# Tuning a minibinder against a B12-binding domain-containing protein

The target is a B12-binding domain-containing protein, possibly just one domain of it: MTWINVNNYYFNYSNKTTIKKLNKKIGVIFLAQEGIYKEISDAIVNLEEEKAINLANKAINDKLNLIDIIEKGYSMGIRRVGELWEEGEFFLPELMMGAQIMKKCLDLLIPHLEKGSDNISLGTIVIATIEGDIHSIGKTIVGTMLRAYGFEVHDLGSDVPAEKIIDVAIEKNADLIGVSALLTTTMFGQKKIVDLLKEKNLIGKIKIILGGAPVTSSWVKECMADGFADNAIDAVKLVKSLLGKN

The starting binder has 68 residues: MSPDMELIFGMLVNKLFYGPTEKDKEEIYEVVKEKKDNLSKKQREKLIELALAAGFKDDDEVIKSLRE

Structure prediction before any mutation:
């Protein structure tokens, strides 16, 4: 299953009002893409399978930003279905149908997310879920998005000891480590990684960001990590900012 | 949806068509155990409905935890 819903990284919108005024010529193209996001989410909410599939193929054929298509279109659509279901406006059959349509569309889109760029990467990133934590879905989506934006990503999987994360980061000359934890009991492994970077004199040489639903700004400060992100889009923005690739 | 509701919703929706493995049950249980106190009774009832549809059983820890 390639469904994208990860650790509350579910598609926080950024505020775009001021930027839209500055891009009036590019804004015609931008407005067309925003129109397709609404068309996609409406197709999911209205349970219109053929339309949702046709929009996925159109996005591929028109070479649109497929990460945005997935996040702002399809994932927003299933979130709206979930809200209607939670509120009692939709029932389980509608939710299952929307989820099935979403699955079919993601199966079409995800194979096209990898950029075929042969150019110099924007940076090298190691990602992992910390030891004792087997959750991998959010990390995988973040990794896929980072690769699509031009980063070299080494995904170590889940249940990864802090020492191994550091060893691979050194071996690969990583610029940044991203470590997720979905349980409060495993969050302490995130701090251990920062402590190991300090022991090895790598603080400031390798950036570290934290992820996962229990992570807060106070935990990031306590760990002395470089930041955290609540969702995949914000994770990409944070990585680009920390590595100076805005 | 609240962030904790969205997380569990997404994990369960992913299992609707293939059912949960034993690994999936453990993974989802640990999240539910940590987050259930942030969920209303109505939210927990909706998540039970979804979990049952995805193939969890009444005696699975996920279901029992949501009922507490």
């Amino acid at each position: 299953m390639t469904w994208i819903n990860v650790n509350n990284y579910y598609f926080n919108y950024s505020n775009k009002t001021t930027i839209k005024k500055l891009n009036k010529k590019i804004g015609v193209i931008f407005l067309a893409q925003e129109g397709i996001y609404k068309e996609i989410s409406d197709a999911i909410v209205n349970l219109e399978e053929e339309k949702a599939i046709n929009l996925a193929n159109k996005a591929i054929n028109d070479k649109l930003n497929l990460i945005d298509i997935i996040e702002k279109g399809y994932s927003m659509g299933i979130r709206r279905v979930g809200e209607l279901w939670e509120e009692g406006e939709f029932f389980l059959p509608e939710l299952m149908m929307g989820a099935q349509i979403m699955k079919k569309c993601l199966d079409l889109l995800i194979p096209h997310l990898e950029k075929g760029s042969d150019n110099i990467s924007l940076g090298t990133i190691v990602i992992a879920t910390i030891e004792g934590d087997i959750h991998s879905i959010g990390k995988t989506i973040v990794g896929t998005m980072l690769r699509a934006y031009g980063f070299e990503v080494h995904d170590l999987g889940s249940d990864v000891p802090a020492e191994k994360i550091i060893d691979v980061a050194i071996e690969k000359n990583a610029d940044l480590i991203g470590v997720s934890a979905l349980l409060t009991t495993t969050m302490f492994g995130q701090k251990k990684i920062v402590d190991l970077l300090k022991e090895k004199n790598l603080i400031g040489k390798i950036k570290i960001i934290l992820g996962g639903a229990p992570v807060t700004s106070s935990w990031v400060k306590e760990c002395m990590a470089d930041g955290f992100a609540d969702n995949a889009i914000d994770a990409v923005k944070l990585v680009k900012s920390l590595l100076g690739k805005n | 949806m609240s962030p904790d509701m969205e997380l569990i919703f997404g994990m369960l929706v992913n299992k609707l068509f293939y059912g949960p493995t034993e690994k999936d049950k453990e993974e989802i249980y640990e999240v539910v155990k940590e987050k259930k106190d942030n969920l209303s009774k109505k939210q927990r009832e909706k998540l039970i409905e979804l979990a049952l549809a995805a193939g969890f059983k009444d005696d699975d820890e996920v279901i029992k935890s949501l009922r507490e």

The site is mostly helical. It offers nonpolar side chains (target W85, L92, L95, M96 and A99) alongside charged ones (R79, E86 and K103), which the binder meets with helices 1 and 3. Binder helix 2 reaches target loop residues I134, H135 and L183, plus helical T184.

All structures and outcomes here come from computation, and none has been checked by experiment. Each trial modifies the parent sequence, meaning the best design so far.

## Trial 1: F9L and E27W

Q: Binder F9, in helix 1, rests against target G82, W85 and L95. Binder E27, in helix 2, touches target I134 and H135 and hydrogen-bonds to the H135 backbone. Should F9L with E27W go forward?

A: No, the pair is predicted to undermine binding. No reliable pose emerges. Lost aromatic packing or a bulky ring at a polar contact could be responsible.

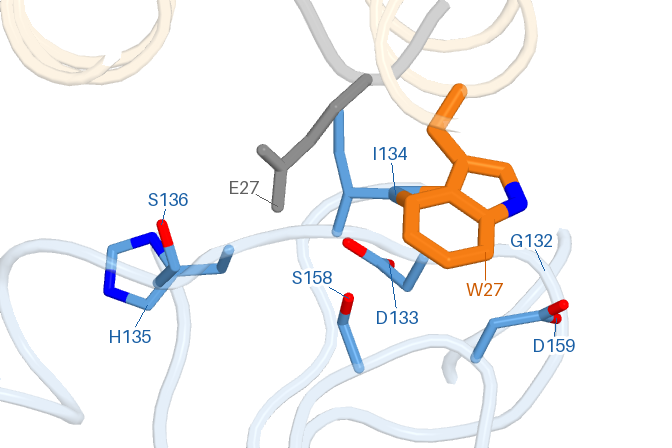
E27W near target I134 and H135, with the old side chain gray, the new one orange and target residues blue. Each close-up shows one of several predicted models, with close polar atoms joined by dashes; the text goes by what most predictions agree on, which may be fewer bonds.

## Trial 2: N14M and K46I

Q: Binder N14, in helix 1, touches target M1. Binder K46, in helix 3, lies against target W85 and E86 and hydrogen-bonds to the W85 backbone. Does the N14M/K46I variant outperform the parent sequence?

A: No, it underperforms badly in the prediction, and its placement is uncertain. Isoleucine cannot make lysine's hydrogen bond, though N14M may also contribute.

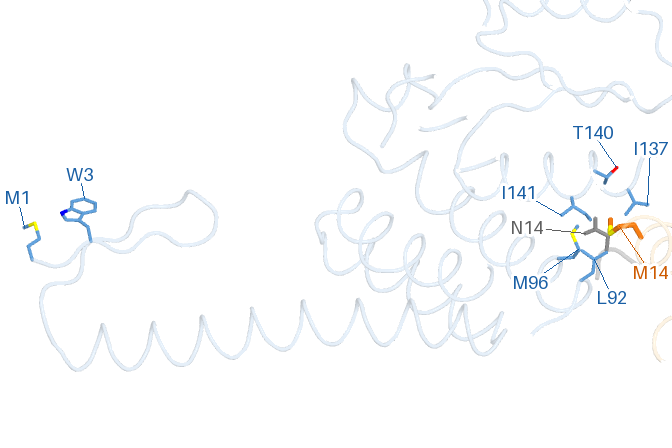
N14M near target M1, W3 and M96.

## Trial 3: F17Y and K46A

Q: Binder F17, in helix 1, contacts target A99 and Q100, while K46 holds the W85 backbone. Where does F17Y with K46A land relative to the parent sequence?

A: Far below it in predicted binding, without a dependable pose. The added hydroxyl and the lost lysine are both possible causes.

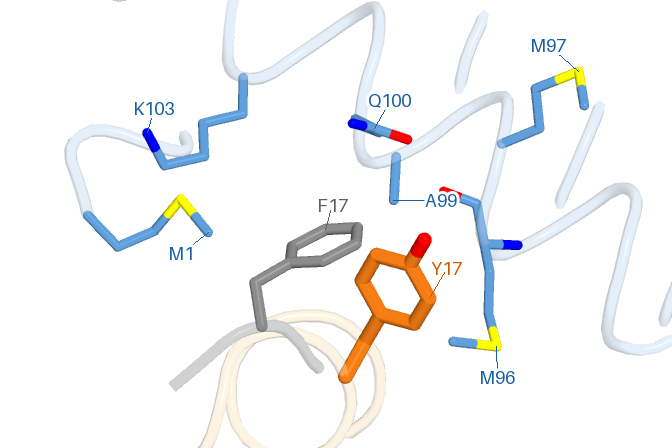
F17Y, overlaid on the earlier pose, near target A99, Q100 and K103.

## Trial 4: N14S

Q: Binder N14's only contact is target M1. Does N14S give the target a stronger partner?

A: Yes, a stronger one is predicted, and N14S joins the parent sequence. The pose shifts and S14 makes no lasting target contact. A smaller side chain may let the binder settle better, but the contacts alone do not explain the gain.

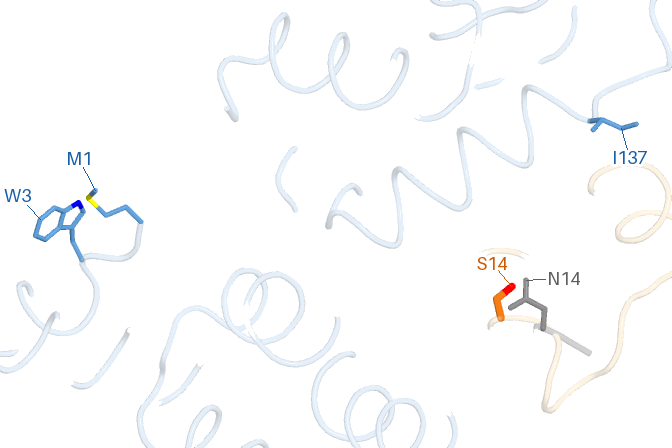
N14S near target M1, W3 and I137.

## Trial 5: F17M

Q: In the shifted pose, binder F17 lies against target A99, Q100 and K103. Can the F17M variant out-bind the parent sequence?

A: No, it is computed to fall far short, with no well-defined pose. In this sequence, flexible methionine may be unable to reproduce the ring's packing.

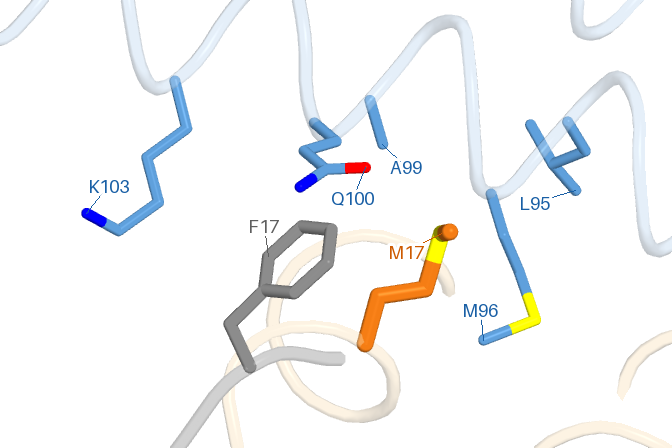
F17M, overlaid on the earlier pose, near target A99, Q100 and K103.

## Trial 6: E6D

Q: Binder E6, in helix 1, leans on target R79 and forms a salt bridge with it. Is E6D likely to strengthen binding?

A: No, it is expected to weaken it greatly, and the binder has no trustworthy placement. Aspartate keeps the charge but is one carbon shorter and less suited to helices, so reach or helix stability may suffer.

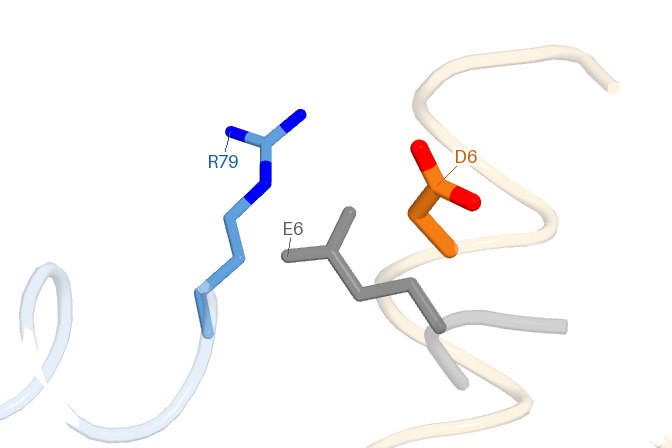
E6D, overlaid on the earlier pose, beside target R79.

## Trial 7: K46L

Q: Binder K46 both packs against target W85 and E86 and bonds to the W85 backbone. Should K46L go forward?

A: No, it severely undermines modelled binding, leaving the pose unresolved. All three nonpolar replacements have now fared poorly, this one on its own. Lysine's hydrogen bond, and perhaps its positive charge near E86, seems to matter.

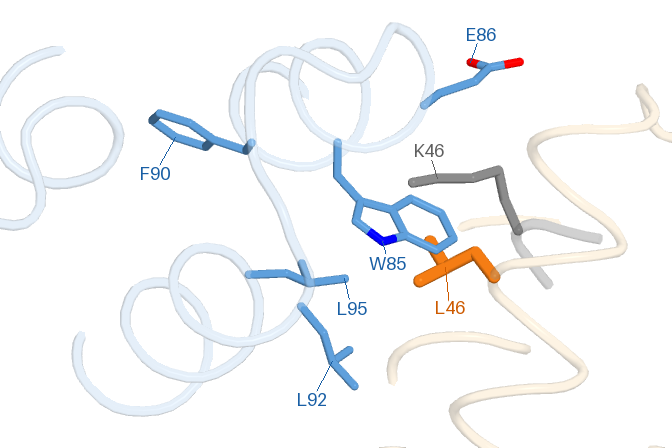
K46L, overlaid on the earlier pose, near target W85, E86 and L92.

## Trial 8: E49W

Q: Binder E49, in helix 3, hydrogen-bonds to target W85 and touches L92. Is it fair to say E49W outperforms the parent sequence?

A: No, its predicted performance is much poorer, and no convincing complex forms. Tryptophan cannot accept a hydrogen bond as glutamate does, and may crowd this spot.

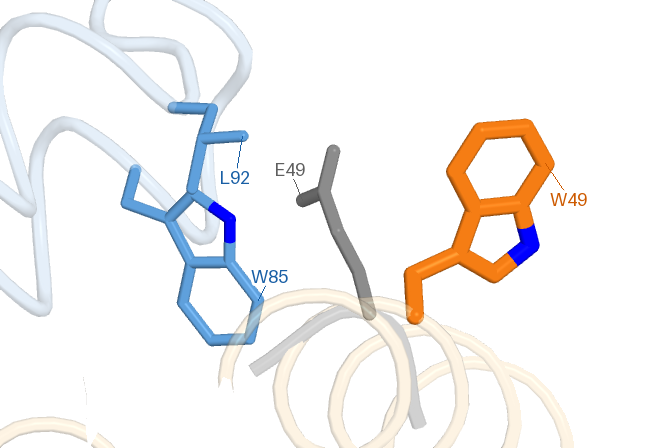
E49W beside target W85 and L92.

## Trial 9: Y18N and K23E

Q: Binder Y18, in helix 1, packs against and hydrogen-bonds to target K103. Binder K23, in helix 2, has no persistent contact in the current pose. Where does Y18N with K23E land?

A: Far below the parent sequence in the model, with placement in doubt. Asparagine lacks tyrosine's reach and broad face, but the charge reversal at 23 could also be to blame.

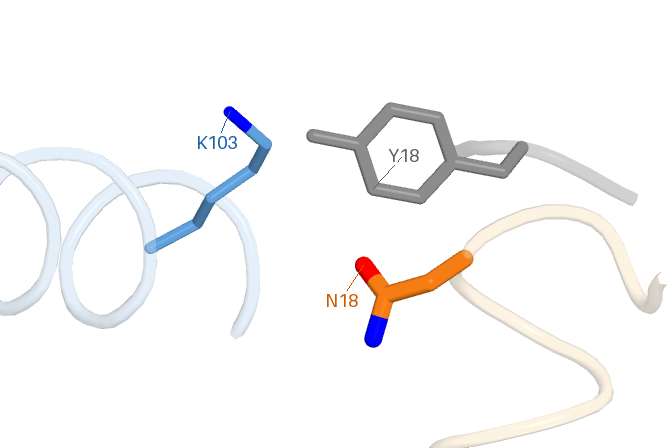
Y18N, overlaid on the earlier pose, beside target K103.

## Trial 10: F17M and P20A

Q: Binder F17 touches target A99, Q100 and K103, while binder P20 sits in a loop with no stable target contact. Does F17M with P20A give the target a stronger partner?

A: Yes, a much stronger one by prediction, and both substitutions enter the parent sequence. The pose shifts, M17 nestles among target A99, M102, K103 and L106, and binder Y18 gains a hydrogen bond to target D107. A20 still makes no regular contact.

F17M alone fared badly, so its value depends on P20A. Removing proline's backbone constraint may let methionine reach the nonpolar patch. P20A is not tested alone, so its independent effect is unknown.

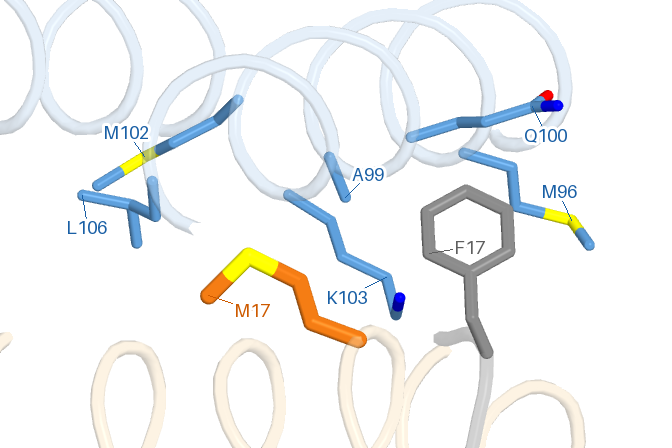
F17M near target A99, M102, K103 and L106.

## Trial 11: L16K

Q: Binder L16, in helix 1, sits against target M96 and A99. Can the L16K variant out-bind the parent sequence?

A: No, its computed binding falls far short. K16 keeps M96 but loses A99, and the pose moves, bringing binder E27 onto target L182 and binder E30 onto target L183. Those additions apparently cannot offset placing a charge on a nonpolar surface.

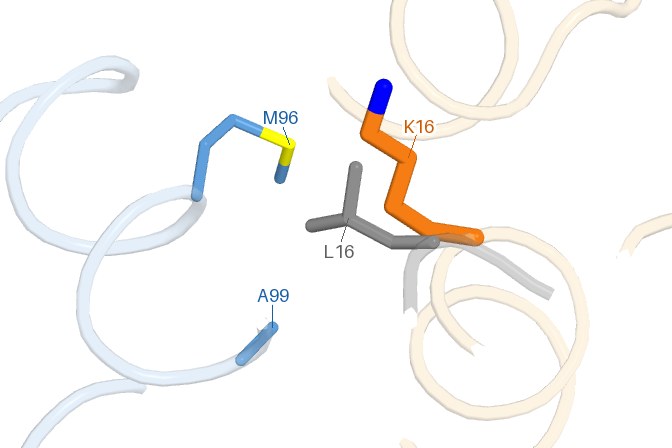
L16K beside target M96 and A99.

## Trial 12: E26F and E27Q

Q: In helix 2, binder E26 has no consistent target contact, while E27 touches target I134 and H135 and bonds to the H135 backbone. Is E26F with E27Q likely to strengthen binding?

A: No, a large loss is predicted, without a reliable pose. Glutamine can still hydrogen-bond, so the lost charges or the added ring may matter; their effects cannot be separated.

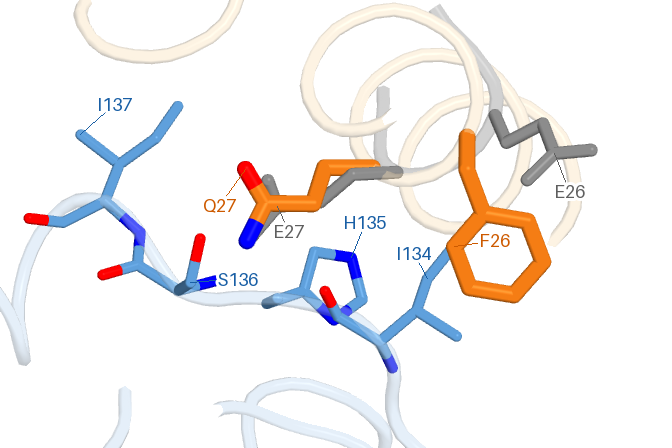
E27Q and E26F, overlaid on the earlier pose, near target I134 and H135.

## Trial 13: E30L

Q: Binder E30, in helix 2, only grazes target L183. Should E30L go forward?

A: No, it is predicted to undermine binding sharply, and the pose becomes uncertain. Leucine looks like a natural partner for L183, and the faint original contact does not explain this result.

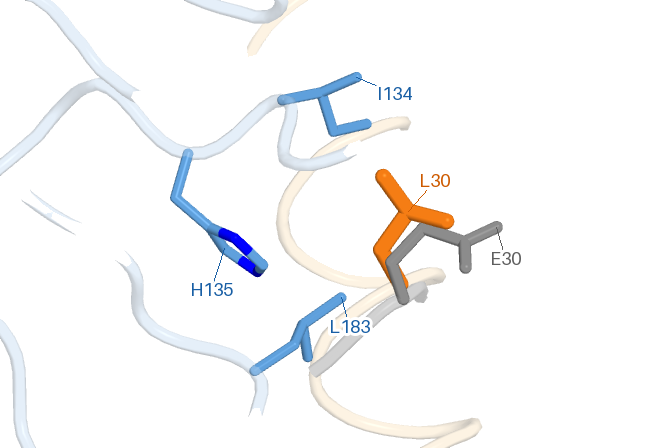
E30L, overlaid on the earlier pose, near target I134, H135 and L183.

## Trial 14: E34L

Q: Binder E34, in helix 2, hydrogen-bonds to target T184. Does E34L outperform the parent sequence?

A: No, it greatly underperforms in the model, with no dependable placement. Leucine's side chain cannot hydrogen-bond, which probably removes an anchor for this helix.

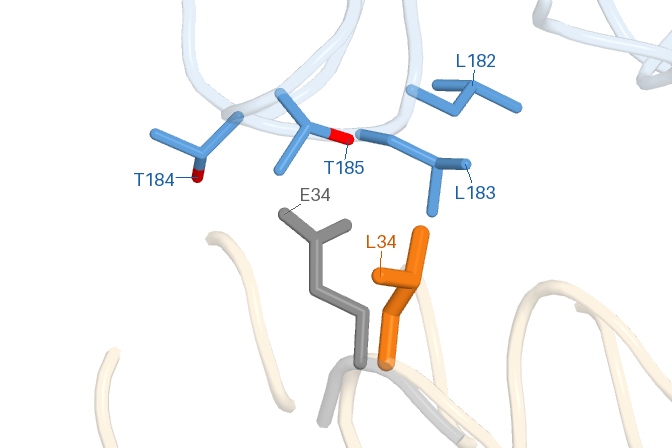
E34L, overlaid on the earlier pose, near target L183, T184 and T185.

## Trial 15: M17Y

Q: Binder M17 fits against target A99, M102, K103 and L106. Where does M17Y land relative to the parent sequence?

A: Far below it in predicted binding. The pose shifts, and Y17 touches target M96 and Q100 and hydrogen-bonds to the M96 backbone. Binder Y18 loses its bond to target D107. The rigid, polar-tipped ring seems a poor fit for methionine's niche.

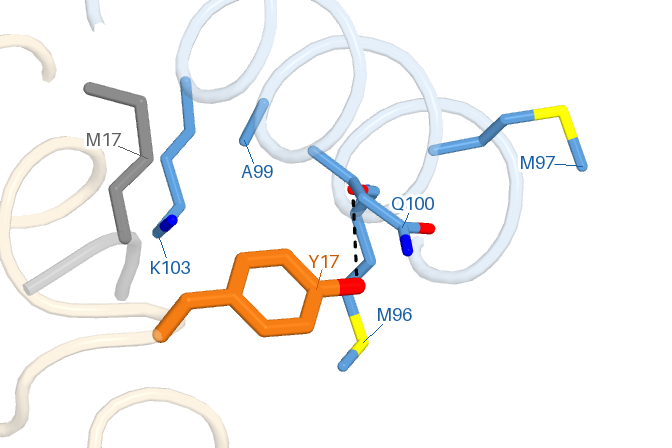
M17Y, with the old binder overlaid on the new pose, near target M96 and Q100.

## The resulting design

The best design comes from trial 10 and carries N14S, F17M and P20A. It is predicted to bind far better than the start, with a confidently modelled interface.

Its sequence is: MSPDMELIFGMLVSKLMYGATEKDKEEIYEVVKEKKDNLSKKQREKLIELALAAGFKDDDEVIKSLRE

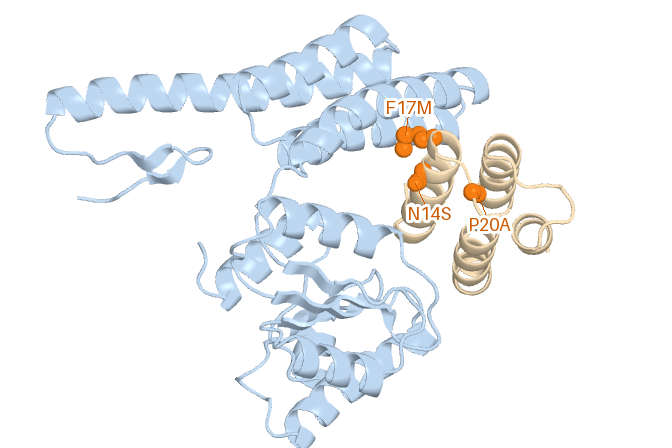
The final complex, with the target pale blue, the binder pale orange and side chains that differ from the start as orange spheres.

## What this target wants

The predictions favor nonpolar binder residues along the target's helices: L16 on M96 and A99, and M17 toward M102 and L106, provided A20 accompanies it. Binder F9 and L50 cover target W85 and L95, although neither is tested alone. Small serine is preferred to asparagine at binder position 14.

Around this core, they favor long polar side chains: binder E6 to target R79, E34 to T184, and K46 and E49 to W85. Binder Y18 and E27 also form hydrogen bonds, to target D107 and H135, but the evidence for keeping them comes from paired substitutions.

The predictions argue against shortening binder E6, putting lysine at 16 or tyrosine at 17, and trading E30, E34, K46 or E49 for hydrophobic residues.